# Designing a nanobody against a GrpB family protein

The target is a GrpB family protein from Streptomycetaceae.

Target sequence: MADLDEPIHVVAPDPAWGDQGRTLVHDISAALRGLPVDVAHIGSTAVPGLEAKPVIDVQVGCPAGRIEVAVARIERLGFEWLGEAGVPGRQYLRRRSGLPANVHVVGRQGRLWADNLLFRDYLITHPDAVARYAAAKREAARRAPTLLAYSDLKAQIVAEIMGAARGAADGGRAS

Starting nanobody, numbered sequentially along the chain: DVQLQASGGGSVQAGGSLRLSCVASQNLSSFSDMGWYRQVPGSQRERVALIWGSLTRYAGSVEGRFTISRDNAKNSIYLQMNNLKPEDSAVYYCRASRGGIYWGQGTQVTVSS

The predicted pose of the binder on its target:
Amino acid sequence: MADLDEPIHVVAPDPAWGDQGRTLVHDISAALRGLPVDVAHIGSTAVPGLEAKPVIDVQVGCPAGRIEVAVARIERLGFEWLGEAGVPGRQYLRRRSGLPANVHVVGRQGRLWADNLLFRDYLITHPDAVARYAAAKREAARRAPTLLAYSDLKAQIVAEIMGAARGAADGGRAS
Amino acid sequence: DVQLQASGGGSVQAGGSLRLSCVASQNLSSFSDMGWYRQVPGSQRERVALIWGSLTRYAGSVEGRFTISRDNAKNSIYLQMNNLKPEDSAVYYCRASRGGIYWGQGTQVTVSS
Repeated sequence: MADLDEPIHVVAPDPAWGDQGRTLVHDISAALRGLPVDVAHIGSTAVPGLEAKPVIDVQVGCPAGRIEVAVARIERLGFEWLGEAGVPGRQYLRRRSGLPANVHVVGRQGRLWADNLLFRDYLITHPDAVARYAAAKREAARRAPTLLAYSDLKAQIVAEIMGAARGAADGGRAS
Repeated sequence: DVQLQASGGGSVQAGGSLRLSCVASQNLSSFSDMGWYRQVPGSQRERVALIWGSLTRYAGSVEGRFTISRDNAKNSIYLQMNNLKPEDSAVYYCRASRGGIYWGQGTQVTVSS
């Protein structure tokens, strides 16, 4: 299980994803105890009601000097480290035994950390954006059989949602 | 644009050795991670060896037998494969990350009993 460009299959929302995300966040936080990291469930499985690939995504915000240790500890949970895997500044780990999951190790308090949380949180509070994203995912999955092509086809809707999310966050800063 | 040129495959008897080479079109310092994957027909590519900074990892099936190395003067990475086994037969691909993922063309390694 080492091919970065794996087949994809988008499925209906599964209410178990929330609990699975919490469990994985707990397990990774325990493995990283003592390191100054933040751990969060991200991506489509963190958004109730959003159809998704049935793969839990967890993000670890980690200081640059601690990333190698964090990777090694996450590997002890059965994850395989695969490098940046196309995202500059992110170390990617993947597990497909048991419940499928990805771990994204990024800079603590960095742009990737903040953007992934903003994306998730915006979708949680904006059902119209969820509906648009779900429609775009269905179309992308219909046109692309594998992960990398699927991700490329989603890039425009992801950028639109991020733009809206940033606009909403900026409006909230006036106080 | 990143171009990666892999070479050095061939046929060898079990217990033998081969050295794969991958020449990059850019200085090695411009990449994040670099390494080698392999693929047997009908299977997904699997990580064989991968390096990022001081972090180096090998597939468990090759650890102790394979060694990844760099030669900055030749802008190349290598995979030294010792004590080869028939199950090491595959197409080997070099990979590098520099904003995106880049693959070299495959080089066939065939290990006979």

Nothing here has been measured in a laboratory, and all structures and changes in binding are a model's predictions.

1. What does R95G, in the nanobody's CDR3, do to binding? It is predicted to weaken binding, so the starting design remains the best design so far. Arg95 hydrogen-bonds to the backbone of target Leu82, while glycine makes no lasting contact. The nanobody also shifts: its Asp33 meets target Trp81 and escapes the like charge of target Glu84, and its Arg47 meets target Met1 and Leu4. However, Arg47 loses its salt bridge to target Glu80, and nanobody Ser32 its hydrogen bond to Glu84.

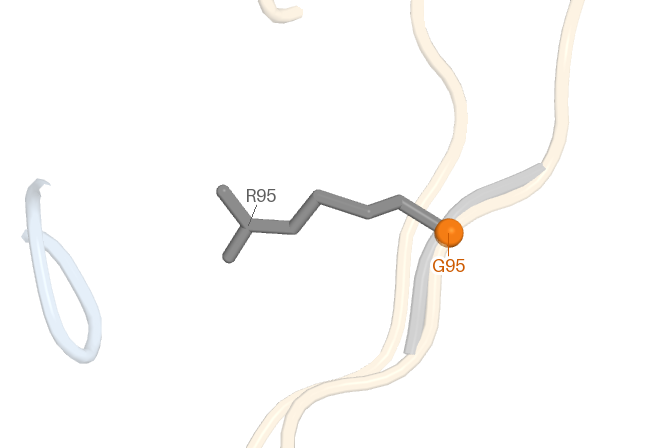
R95G is shown with the old binder laid onto the new pose and no target residue near enough to draw; close-ups show old side chains in gray, new ones in orange and target residues in blue. Dashes in these pictures mark polar contacts in a single prediction; some don't hold up in repeat predictions, and the text doesn't count them.

2. How does D33V, in CDR1, fare? Predicted affinity falls sharply. Asp33 lies against target Gly83 and hydrogen-bonds to the backbone of target Glu84, despite that residue's like charge. With valine, the nanobody cannot be placed reliably. Valine removes the repulsion, but its side chain cannot form the hydrogen bond, which may matter more.

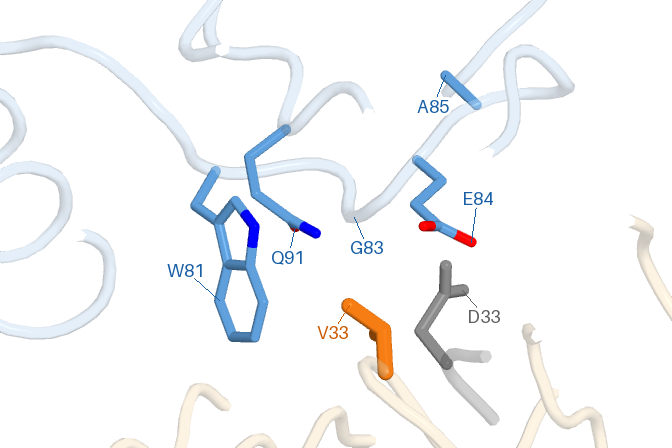
D33V is shown with target Trp81, Gly83, Glu84, Ala85 and Gln91.

3. What follows from S97T, in CDR3? The result is a large predicted loss. Ser97 only grazes target Glu84 and Ala85, yet the threonine variant has no dependable binding arrangement. The added methyl group may be hard to accommodate, although such faint contacts do not explain so large an effect.

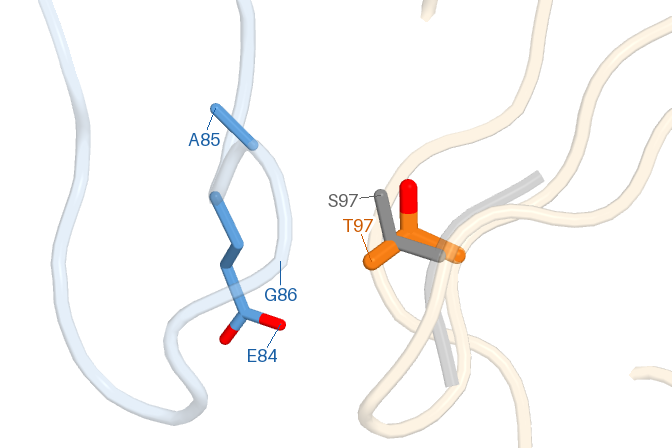
S97T appears beside target Glu84, Ala85 and Gly86.

4. Does L50Y, in CDR2, change the modelled interaction? The interaction gets much weaker in the model. Leu50 rests on target Trp81 and Leu82, a hydrophobic surface well matched to leucine. The tyrosine variant's position on the target is uncertain, perhaps because a rigid ring with a polar tip does not fit this space.

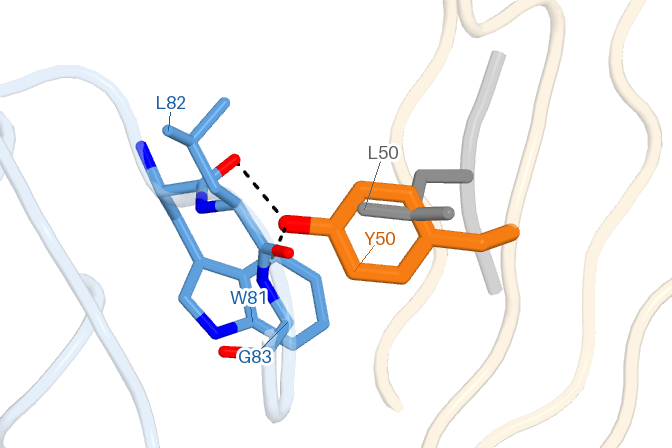
L50Y is drawn with target Trp81, Leu82 and Gly83.

5. What is the effect of W52Y, also in CDR2? It is expected to reduce affinity greatly. Trp52 spreads across target Ile67, Trp81 and Gln91, whereas tyrosine yields no convincing complex. Being aromatic is apparently not enough, and the broader surface of tryptophan may be needed to span these residues.

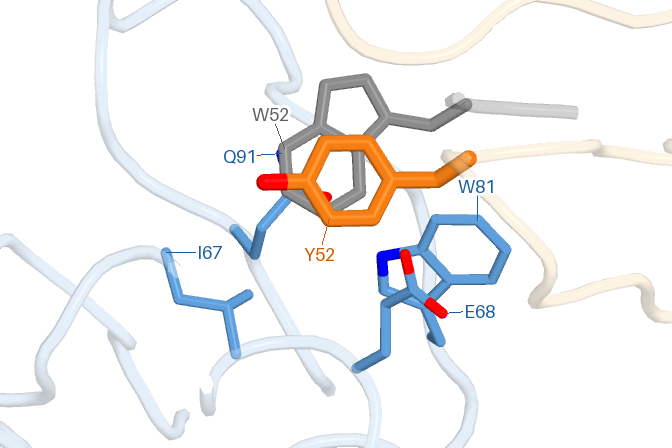
W52Y is shown among target Ile67, Glu68, Trp81 and Gln91.

6. Where does L55G, further along CDR2, take predicted affinity? It falls steeply. Leu55 nestles against target Glu68, Val71 and Trp81, and with glycine the model finds no trustworthy placement. Removing the side chain probably uncovers a largely nonpolar patch and may also loosen the loop.

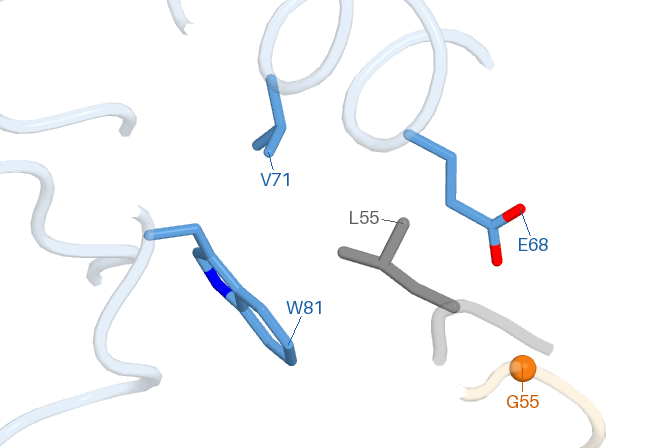
L55G is laid onto the earlier design's pose, with target Glu68, Val71 and Trp81.

7. How does the design respond to R57N, in CDR2? This substitution is predicted to weaken binding severely. Arg57 lies along target Glu75 and Trp81 and forms a salt bridge with the glutamate. The variant has no well-defined pose. Asparagine is short and neutral, so it presumably supplies neither the reach nor the charge.

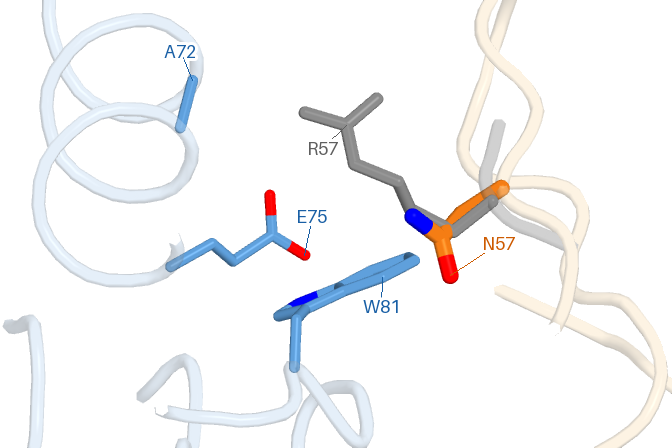
R57N is laid onto the earlier design's pose, with target Ala72, Glu75 and Trp81.

8. What happens with I101Y, in CDR3? A large predicted loss follows, leaving the starting design as the best design so far. Ile101 contacts target Leu4, Ala85 and Gly86, while the tyrosine variant cannot be positioned with confidence. This nonpolar patch may suit an aliphatic side chain better than a bulky ring.

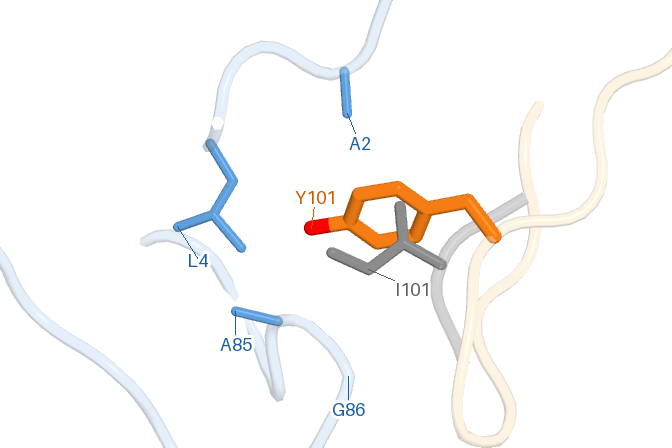
I101Y appears with target Ala2, Leu4, Ala85 and Gly86.

9. What does L55M do in CDR2? Predicted affinity rises, and this becomes the best design so far. Met55 touches the same target residues as leucine did: Glu68, Val71 and Trp81. Since the partners are unchanged, the longer, more flexible chain may simply fit them better. Together with the glycine result, this suggests that the position needs a sizeable hydrophobic side chain.

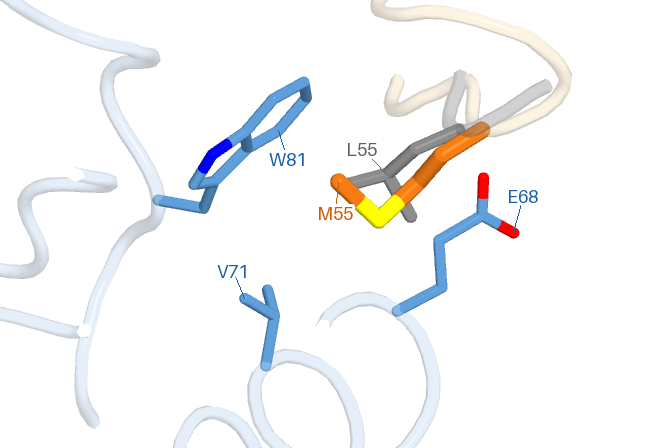
L55M is shown with target Glu68, Val71 and Trp81.

10. With Met55 in place, how does the neighboring S54T fare? Predicted affinity is essentially unchanged, and serine stays. Ser54 hydrogen-bonds to target Glu68, whereas threonine hardly reaches it despite also having a hydroxyl group. The bond therefore seems to contribute little.

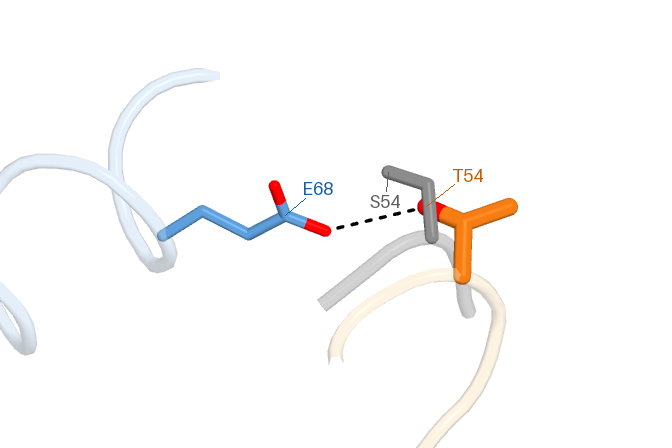
S54T is drawn beside target Glu68.

11. What comes of G53K, in CDR2? The modelled interaction gets stronger, and Lys53 joins Met55 in the best design so far. Neither glycine nor lysine holds a steady contact with the target here, so contacts do not explain the result. The positive charge might complement this acidic region of the target, or replacing glycine might steady the loop.

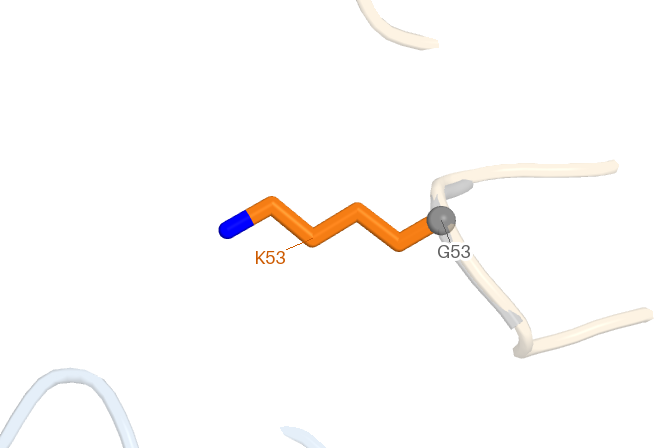
G53K is shown with no target residue near enough to draw.

12. How does I101L, in CDR3, affect binding? It is expected to enhance affinity and is carried forward with G53K/L55M. In the preceding design, Ile101 touches target Ala85 and Gly86, while leucine keeps only Ala85. Elsewhere, nanobody Tyr37 now meets target Asp3, nanobody Lys53 settles against target Glu68, and the backbone of nanobody Ser54 hydrogen-bonds to that glutamate. The benefit may come from these wider adjustments, which leucine's different branching could allow without the bulk of tyrosine.

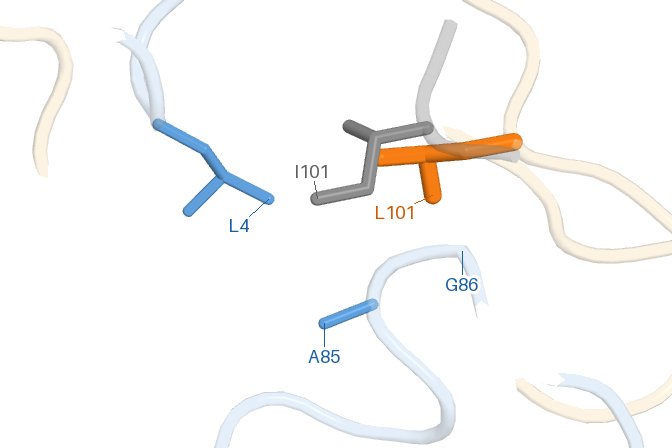
I101L appears with target Leu4, Ala85 and Gly86.

13. What does R95M, in CDR3, bring to this design? It brings a predicted loss, so arginine is retained. Methionine cannot reproduce the hydrogen bond from Arg95 to the backbone of target Leu82 and finds no stable contact of its own. The nanobody also loses the Lys53 contact and the Ser54 backbone bond with target Glu68, as well as the Ser97 contact with target Glu84. As glycine and methionine both fall short, arginine's polar tip probably matters beyond the space it fills.

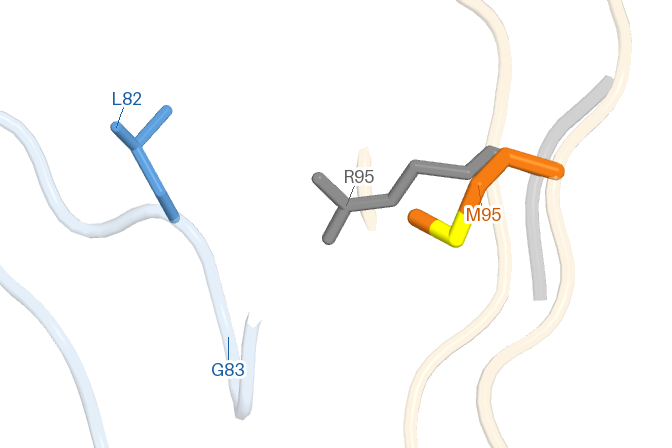
R95M is shown with target Leu82 and Gly83.

14. Does S54Q, in CDR2, move predicted affinity? It stays about level, and the substitution is not kept. Ser54 bonds to target Glu68 through both its side chain and its backbone, while glutamine merely brushes that residue. As with threonine, giving up hydrogen bonding here appears to cost little.

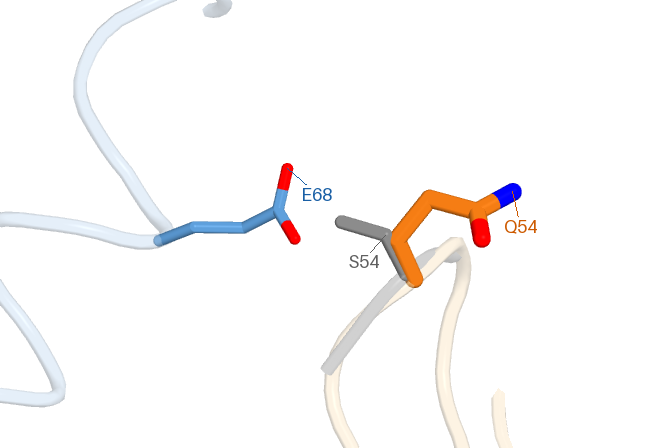
S54Q is drawn beside target Glu68.

15. How does S97T fare on a design that now carries G53K/L55M/I101L? The modelled interaction gets weaker, though less drastically than in trial 3, and serine stays. Both residues lie against target Glu84, but with threonine, target Glu68 loses its contact with nanobody Lys53 and its bond to the nanobody's Ser54 backbone. The branched side chain may disturb how the nanobody sits, with effects that reach CDR2.

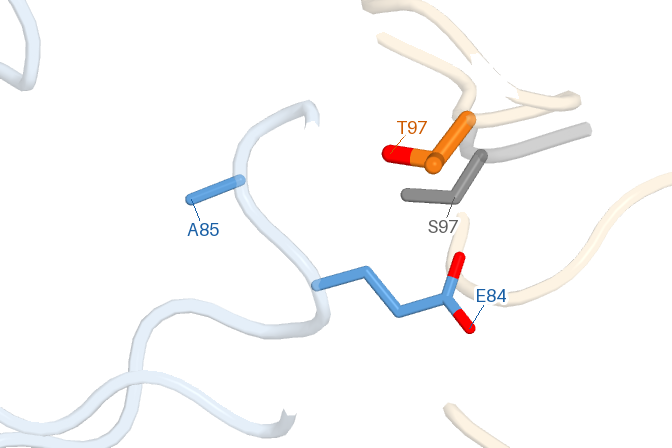
S97T appears with target Glu84 and Ala85.

16. What is the result of L50A, in CDR2? Predicted affinity falls, and leucine is kept. Leu50 covers target Trp81 and Leu82, but alanine reaches only Trp81. Nanobody Arg47 also stops packing against target Glu80 and Leu82. Nanobody Asp33 gains contact with Trp81 and is no longer near the charge of target Glu84, which apparently does not compensate. Alanine seems too small for this site, just as tyrosine seems too large.

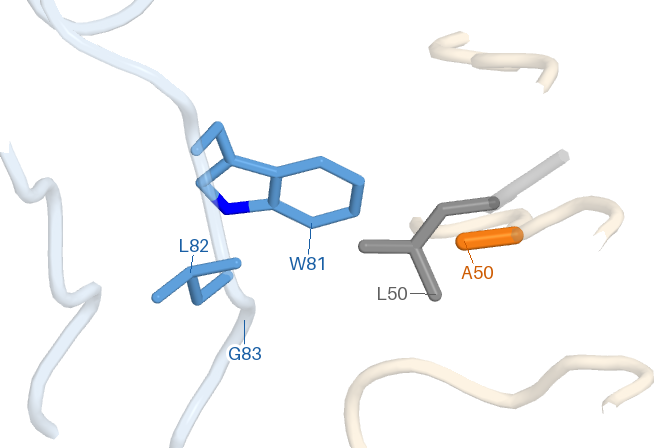
L50A is shown with target Trp81, Leu82 and Gly83.

The best design overall carries G53K/L55M/I101L. It shows a large predicted gain over the start, and its interface is modelled with confidence.

Final sequence: DVQLQASGGGSVQAGGSLRLSCVASQNLSSFSDMGWYRQVPGSQRERVALIWKSMTRYAGSVEGRFTISRDNAKNSIYLQMNNLKPEDSAVYYCRASRGGLYWGQGTQVTVSS

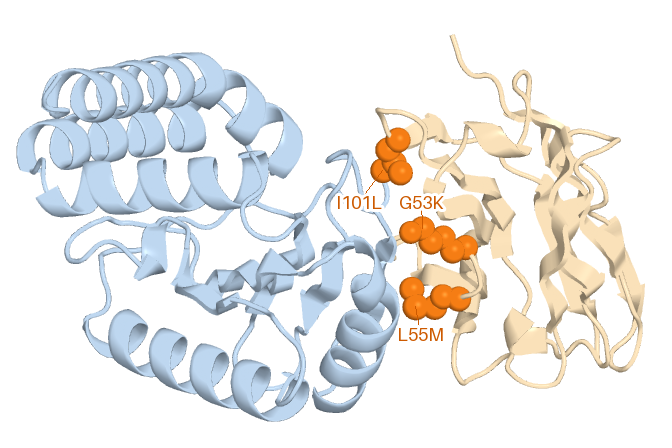
The whole final complex has the target in pale blue and the nanobody in pale orange, with the G53K/L55M/I101L side chains as orange spheres.

The predictions favor a binder that surrounds target Trp81 with closely fitted hydrophobic side chains from CDR2: leucine at 50, tryptophan at 52 and methionine, ahead of leucine, at 55. In CDR3, they favor an aliphatic residue at 101 beside target Ala85, with leucine the best of those tried.

Around this core, the favored chemistry complements the target's acidic side chains and exposed backbone. Nanobody Arg57 pairs with target Glu75, while nanobody Arg95 and Asp33 hydrogen-bond to the backbone of target Leu82 and Glu84, respectively. Lysine is preferred to glycine at binder position 53, near target Glu68, and serine to threonine at 97, whereas position 54 accepts serine, threonine or glutamine. The nanobody's framework residues Tyr37, Arg45, Arg47 and Trp103 also touch the target, but no trial tests their importance.

The predictions argue against tyrosine at binder positions 50, 52 or 101, against shrinking the side chains at 50 or 55, and against the uncharged replacements tried at 33, 57 and 95.